An isoleucine on a helix of the NifU-like protein from 16SrIII lies at the heart of this site, surrounded by hydrophobic side chains of a 79-residue minibinder.

Target: MCVMNELQKKLMIQHSSYPQNYGLVKDDSYLYIHYQNNSCGDAIDLQIKIVDGVIVDIKHDTQACAVCCASASLMSVHLKKKTIPETLNKVNHFLGMVKDKNYDETQIDPDLKVFNLLKQPSSRVLCISLPWEAIQKNIEQNHSSLK

Starting binder: SLDEDILLFYLILAKAVGRDPEMQARFRRHMREHSTSEAFFRAIAADPALRRFIESVKGREGRLMRRLMRRTLRALRAQ

Modelled complex:
Amino acid sequence: MCVMNELQKKLMIQHSSYPQNYGLVKDDSYLYIHYQNNSCGDAIDLQIKIVDGVIVDIKHDTQACAVCCASASLMSVHLKKKTIPETLNKVNHFLGMVKDKNYDETQIDPDLKVFNLLKQPSSRVLCISLPWEAIQKNIEQNHSSLK
Amino acid sequence: SLDEDILLFYLILAKAVGRDPEMQARFRRHMREHSTSEAFFRAIAADPALRRFIESVKGREGRLMRRLMRRTLRALRAQ
């Protein structure tokens, strides 16, 4: 018996139909990564713009299953306008939740908890995780050169 | 579970209608008009235009979406 809020389900469905922050921009100030996971063939092209340690904008183009696309859209909304430390902290807690590891539930927006319903089969965890791993990797590879 | 199947079906269909303004408008209308996942699903299943669209979706996600629809209809009739 699922106890997930019907409003939270509808929000996720809207993110699959009308993904937020979708579409790359032609702007060299954005930090770019192409990231994919071996298991499902999903891939994401992710751009972030960092100003004074804050992610002021996120853009993405996902060639991915519907679950991954919804995850990318929700990730972009929830991590935009956060500092780098805040972003990495929220990514770590989200990945902990979906991978059944240690995490702080208060660090996870209720809208994101609906992904717990979609964790089976275990390969779908990779699709849910992909956009969150992509922003983490983008920061690690590209932001460290700005220090 | 039935809730998992229905949600996954919705995510795939929502993505698929994204480039078809008429189908997207139909999908959104049903979502606005029905408060529960089951009611929303029944409205989609009863809409001939959306059923034709669902049958037309190509590739692995199209096949999965149709399989989920059949499983869900079977499960709803058994209750």
């Amino acid at each position: 018996m699922c106890v997930m809020n019907e409003l939270q389900k509808k929000l996720m469905i809207q993110h699959s139909s009308y993904p937020q922050n979708y579409g790359l921009v032609k702007d060299d100030s954005y930090l770019y990564i192409h990231y994919q996971n071996n298991s499902c063939g999903d891939a994401i092209d992710l751009q972030i713009k960092i100003v004074d340690g804050v992610i002021v904008d996120i853009k993405h183009d996902t060639q991915a299953c519907a679950v991954c696309c919804a995850s990318a859209s929700l990730m972009s909304v929830h991590l935009k306008k956060k500092t780098i430390p805040e972003t990495l902290n929220k990514v770590n807690h989200f990945l902990g939740m979906v991978k059944d590891k240690n995490y702080d539930e208060t660090q996870i927006d209720p809208d994101l908890k609906v992904f717990n319903l979609l964790k089976q089969p275990s390969s779908r965890v990779l699709c849910i995780s992909l956009p969150w791993e992509a922003i983490q990797k983008n920061i690690e590879q590209n932001h460290s050169s700005l220090k | 579970s039935l809730d998992e199947d229905i949600l996954l079906f919705y995510l795939i269909l929502a993505k698929a209608v994204g480039r078809d303004p008429e189908m997207q408008a139909r999908f959104r209308r049903h979502m606005r008009e029905h408060s529960t996942s089951e009611a929303f699903f029944r409205a989609i299943a009863a809409d001939p235009a959306l059923r034709r669209f669902i049958e037309s979706v190509k590739g692995r996600e199209g096949r999965l979406m149709r399989r989920l629809m059949r499983r869900t209809l079977r499960a709803l009739r058994a209750q």

All structures and changes in binding described here are computed, and none is measured. Each variant is compared with the parent, the best design so far.

## Variant 1

Binder L7, on helix 1, rests against that isoleucine, I13, and target K9, L117 and L118. What does L to Y at position 7 do?

Prediction: The swap is computed to be highly unfavorable. No reliable pose emerges, perhaps because a rigid ring with a polar hydroxyl fits this greasy patch poorly.

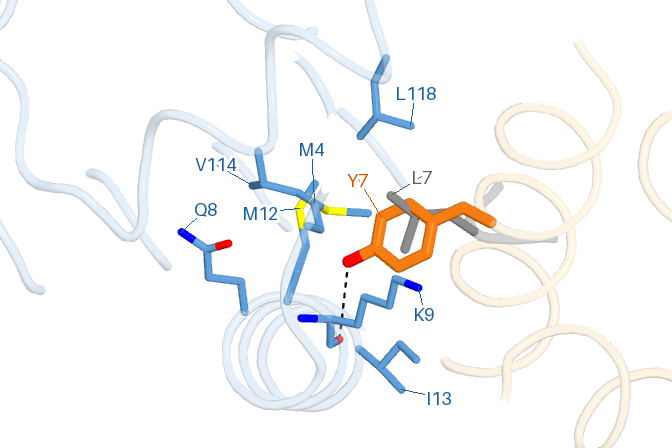
L to Y at position 7 near target K9, I13 and L118, with the old side chain gray, the new one orange and the target's residues blue. In every panel, a dashed line is a polar contact in that particular model; the text goes by what most predictions agree on, which may be fewer bonds.

## Variant 2

Binder A14, on helix 1, sits against target S16 and S17. How does A to P at position 14 fare?

Prediction: Modelled binding is far weaker, and the binder cannot be placed with confidence. Proline lacks an amide hydrogen and probably distorts the helix.

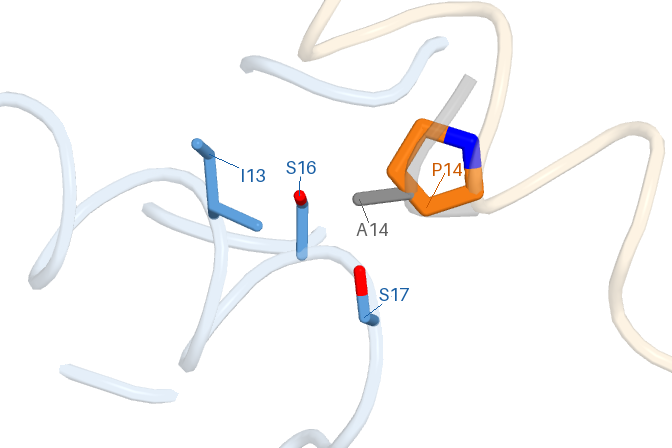
A to P at position 14, beside target I13, S16 and S17.

## Variant 3

On helix 1, binder K15 hydrogen-bonds to the backbone of target A64 and touches A66 and C69. What follows from K to V at position 15?

Prediction: Weaker binding is predicted. Valine keeps only target A66, and contacts shift elsewhere. It presumably lacks both the reach and the amine needed for A64.

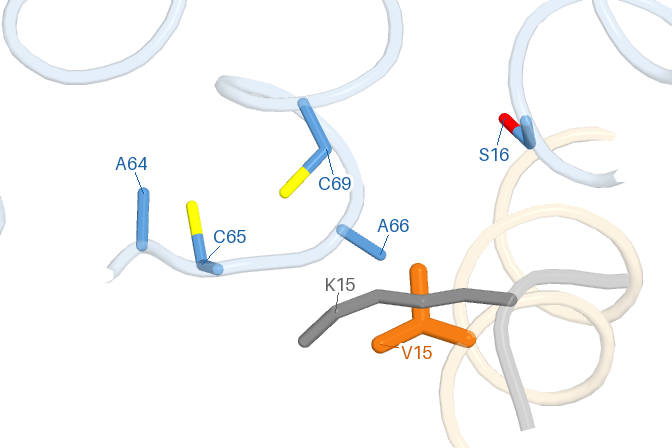
K to V at position 15, with target A64, A66 and C69.

## Variant 4

Binder L8, on helix 1, only grazes target V67 and R124. What about L to E at position 8?

Prediction: Computed binding falls sharply, leaving no dependable pose. The sparse original contacts do not explain this, though placing a charge in partly nonpolar surroundings may be costly.

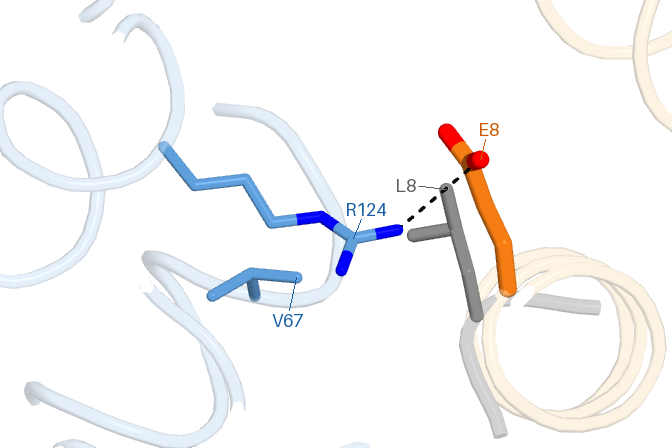
L to E at position 8, near target V67 and R124.

## Variant 5

Binder A14 meets target S16 and S17 with just a methyl for a side chain. What happens with A to I at position 14?

Prediction: This is computed to be very unfavorable, and the complex is uncertain. The spot probably needs a small residue that sits well in a helix, which would exclude both isoleucine and proline.

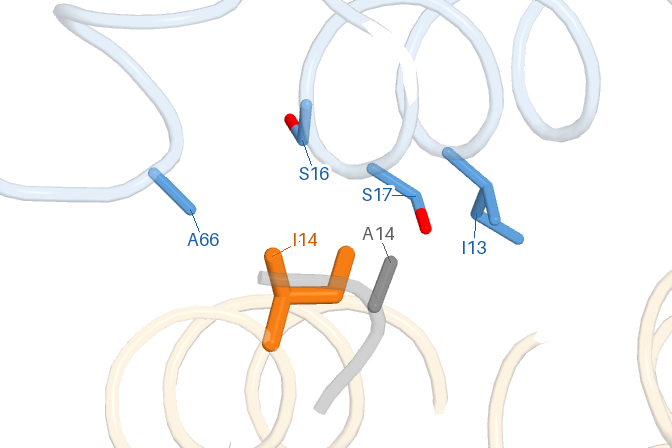
A to I at position 14, among target I13, S16, S17 and A66.

## Variant 6

Binder G18, on helix 1, makes only faint contact with target S17. What is the effect of G to R at position 18?

Prediction: Predicted binding is stronger, and this variant becomes the parent. Arginine lies against target S17 and the loop residue P19, apparently covering surface that glycine leaves open.

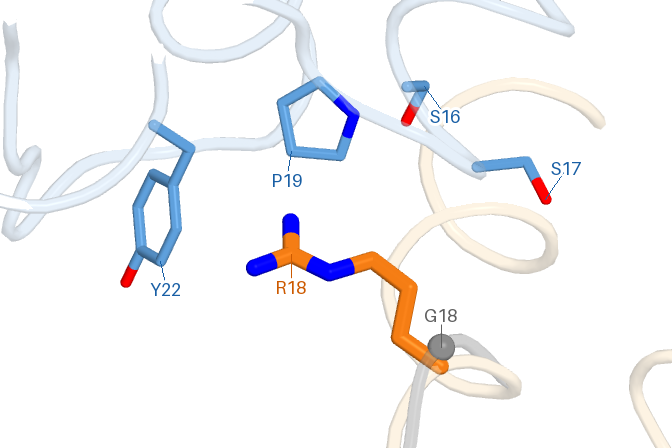
G to R at position 18, near target S17, P19 and Y22.

## Variant 7

With binder R18 now against target S17 and P19, how does R to H at position 18 compare?

Prediction: Much weaker binding is expected. Histidine touches target P19 and hydrogen-bonds to the S17 backbone, while binder Q24 loses its bond to S17. The shorter ring may fit less well, but these contacts hardly explain so large a drop.

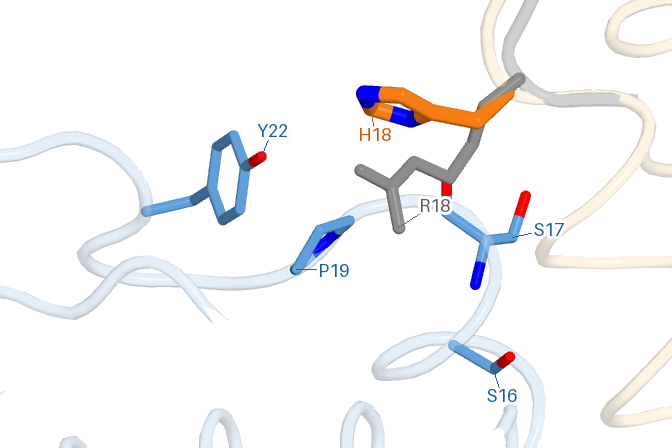
R to H at position 18, beside target S17 and P19.

## Variant 8

From helix 5, binder E61 touches target C65 and hydrogen-bonds to the A66 backbone. What comes of E to V at position 61?

Prediction: The swap is computed to be unfavorable. Valine finds no lasting contact with the target, and binder Q24 loses its bond to target S17. The missing carboxylate, which accepted the backbone hydrogen bond, is the likely cause.

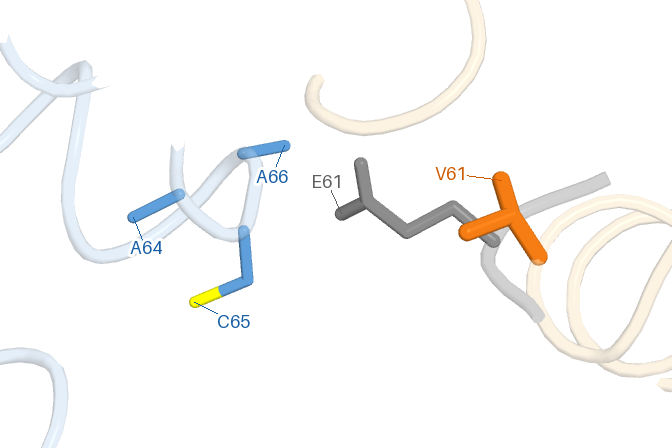
E to V at position 61, near target A64, C65 and A66.

## Variant 9

Binder M31, on helix 2, lies against target K10 and I13, its backbone hydrogen-bonding to K10. What does M to L at position 31 do?

Prediction: Computed binding is about the same, and the parent keeps methionine. Leucine makes the same contacts, so either hydrophobic side chain seems to serve.

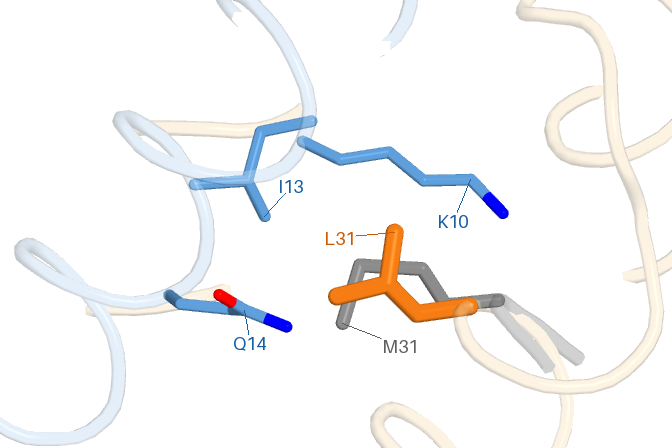
M to L at position 31, with target K10, I13 and Q14.

## Variant 10

Binder R28, on helix 2, leans on Y18 in a target loop. How does R to D at position 28 fare?

Prediction: The swap is computed to be favorable and joins R18 in the new parent. Aspartate still touches target Y18 and adds a hydrogen bond to it, while the backbone of binder A14 gains one to target S17. A short carboxylate plausibly suits the tyrosine hydroxyl.

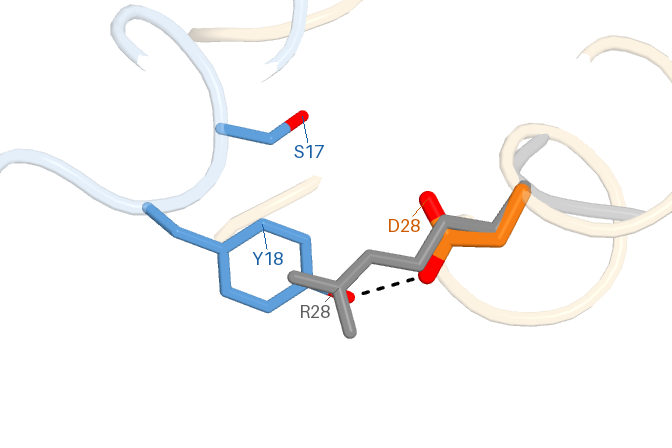
R to D at position 28, beside target S17 and Y18.

## Variant 11

Binder L7 still nestles among target K9, I13, L117 and L118. What follows from L to W at position 7?

Prediction: Modelled binding weakens. Tryptophan additionally reaches target M12 and V114, but binder M31, H34 and S37 lose contacts with target Q14, K10 and E6, respectively. Aromatic rings may unseat the binder, though size alone cannot explain why the smaller tyrosine costs more.

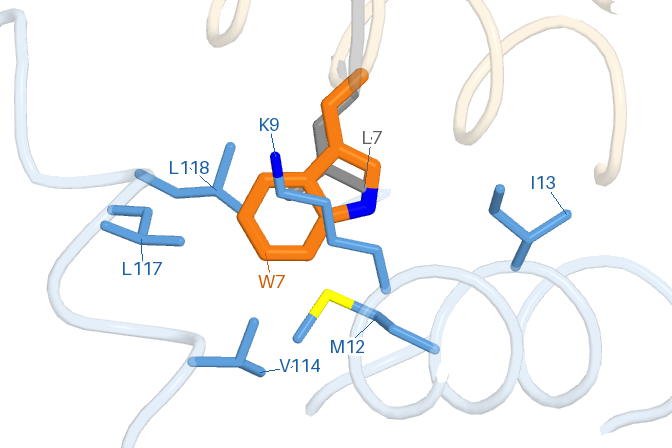
L to W at position 7, among target M12, I13, V114, L117 and L118.

## Variant 12

On helix 2, binder Q24 hydrogen-bonds to target S17 and touches Y18. What about Q to H at position 24?

Prediction: The swap is computed to be roughly neutral and is not kept. Histidine touches both target residues and hydrogen-bonds to Y18 instead, perhaps offsetting the bonds to S17 lost here and at binder A14.

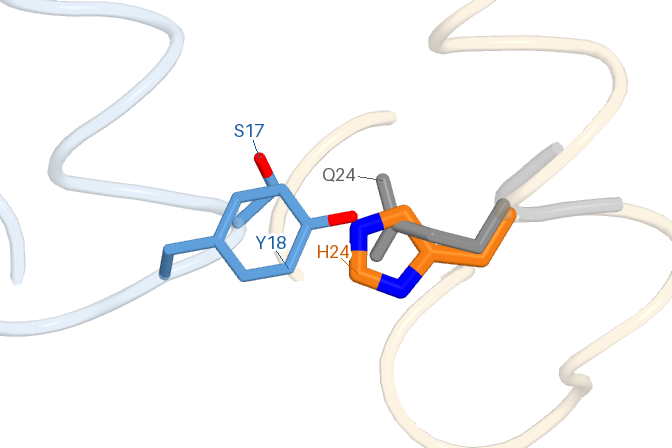
Q to H at position 24, near target S17 and Y18.

## Variant 13

Binder E61 meets target C65 and the A66 backbone. What happens with E to M at position 61?

Prediction: Predicted binding is weaker. Methionine settles nowhere on the target, and binder K15 loses its bond to target A64. Together with valine, this suggests that the position needs a polar group, which length cannot replace.

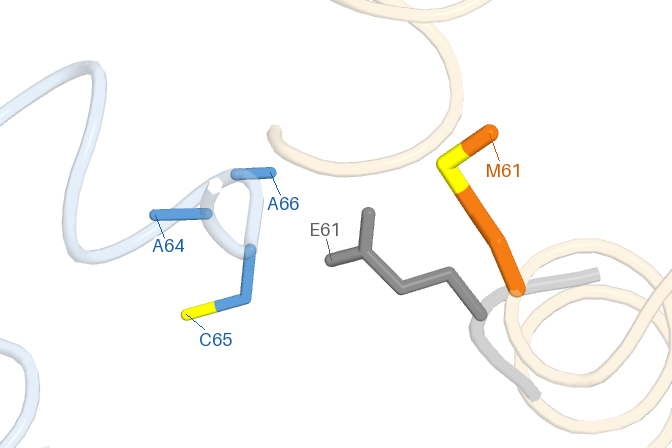
E to M at position 61, with target A64, C65 and A66.

## Variant 14

Binder L11, on helix 1, contacts target M12 and I13, its backbone hydrogen-bonding to S16. How does L to V at position 11 compare?

Prediction: Essentially no change in binding is computed, so leucine stays. Valine keeps target M12 and the S16 bond while exchanging I13 for A66 and V67, apparently an even trade.

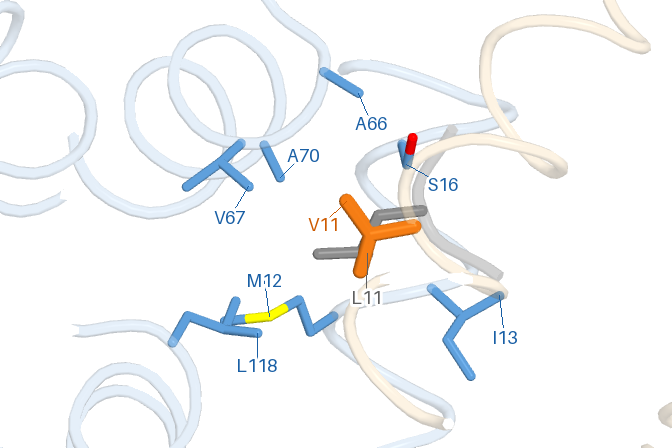
L to V at position 11, among target M12, I13, S16, A66 and V67.

## Variant 15

Given the same contacts between binder L11 and target M12, I13 and S16, what does L to M at position 11 do?

Prediction: This one is computed to be unfavorable. Methionine touches target M12, A66, V67 and L118, but backbone bonds to S16 vanish here and at binder K15. Binder L7 also leaves target I13 and L117. The longer chain may displace helix 1.

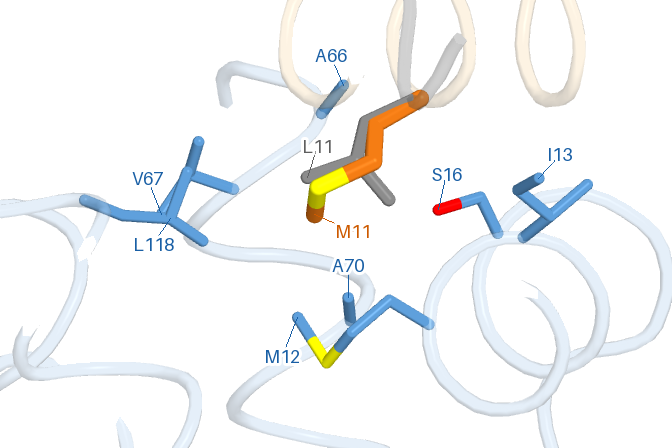
L to M at position 11, near target M12, S16, A66, V67 and L118.

## Variant 16

Binder Q24 bonds to target S17 and rests against Y18. What is the effect of Q to K at position 24?

Prediction: Binding is predicted to weaken. Lysine merely touches target S17, and binder D28 loses its packing against target Y18. Glutamine and histidine each form a hydrogen bond here, so its absence probably matters.

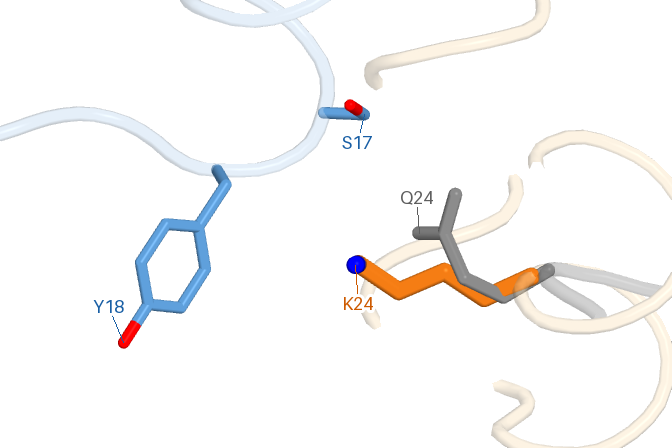
Q to K at position 24, beside target S17 and Y18.

## Variant 17

In the current parent, binder K15 engages target A64, A66 and C69, and its backbone bonds to S16. How does K to V at position 15 fare alongside binder R18 and D28?

Prediction: Computed binding is far weaker. Valine touches only target S16 and A66, with neither of lysine's hydrogen bonds. Binder L11 and A14 also lose their backbone bonds to target S16 and S17, which may explain why the swap costs more in this parent.

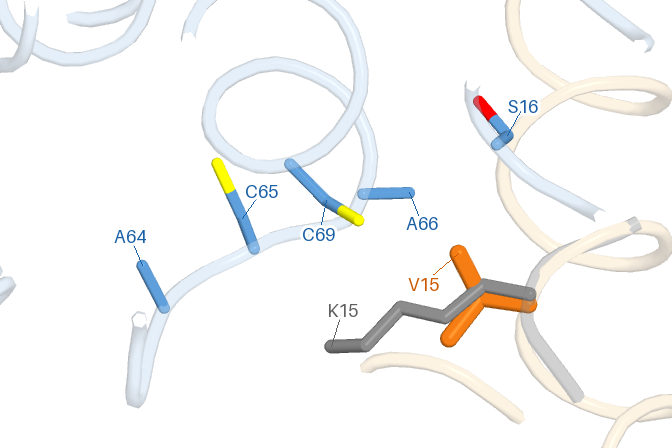
K to V at position 15, with target S16, A64, A66 and C69.

## Variant 18

Binder R18 covers target S17 and P19. What comes of R to M at position 18?

Prediction: The swap is computed to be unfavorable. Methionine touches the same residues, while binder Q24 shifts its bond to the backbone of target S17. The contacts leave the loss unexplained, though arginine's charge may contribute.

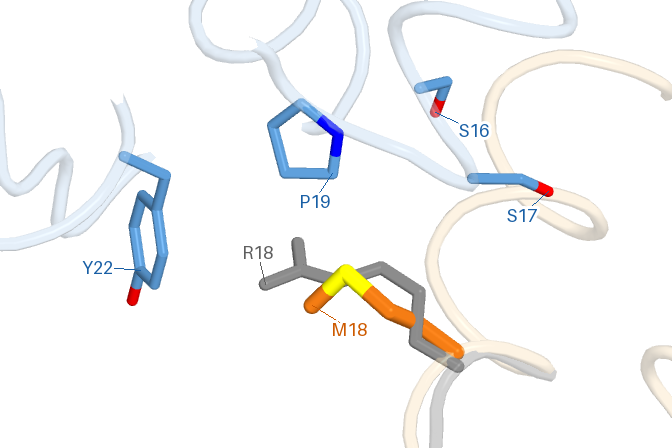
R to M at position 18, near target S17, P19 and Y22.

## What the target wants

The best design combines G to R at position 18 with R to D at position 28, and its predicted binding is much stronger than that of the start.

Final binder: SLDEDILLFYLILAKAVRRDPEMQARFDRHMREHSTSEAFFRAIAADPALRRFIESVKGREGRLMRRLMRRTLRALRAQ

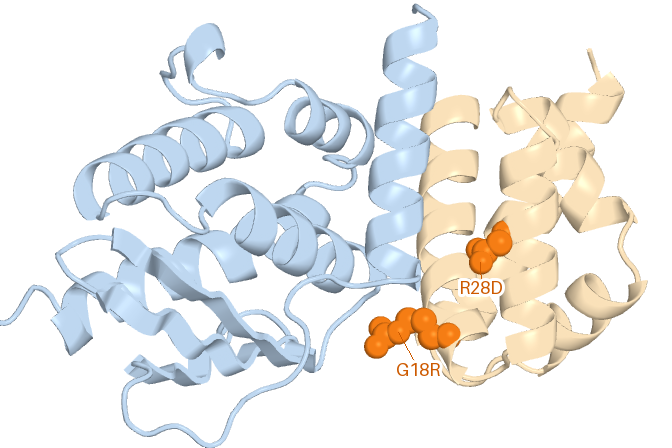
The whole final complex, with the target pale blue, the binder pale orange and the changed side chains, R18 and D28, as orange spheres.

The predictions favor a hydrophobic center in which binder L7, Y10, L11, F27 and M31 surround target I13. Among the residues tried, leucine suits position 7, leucine or valine position 11, and methionine or leucine position 31. Position 14 prefers a small alanine against the target's serines, and L8 is worth keeping despite its light contact.

Around this center, the models favor polar side chains of suitable reach: binder R18 over target S17 and P19, D28 bonded to target Y18, and glutamine or histidine forming a hydrogen bond at position 24. Binder K15 and E61 hold the target backbone at A64 and A66.

The predictions argue against tyrosine or tryptophan at binder position 7, glutamate at 8, methionine at 11, proline or isoleucine at 14, histidine or methionine at 18, and lysine at 24. They also disfavor trading the hydrogen-bonding side chains at 15 and 61 for hydrophobic ones.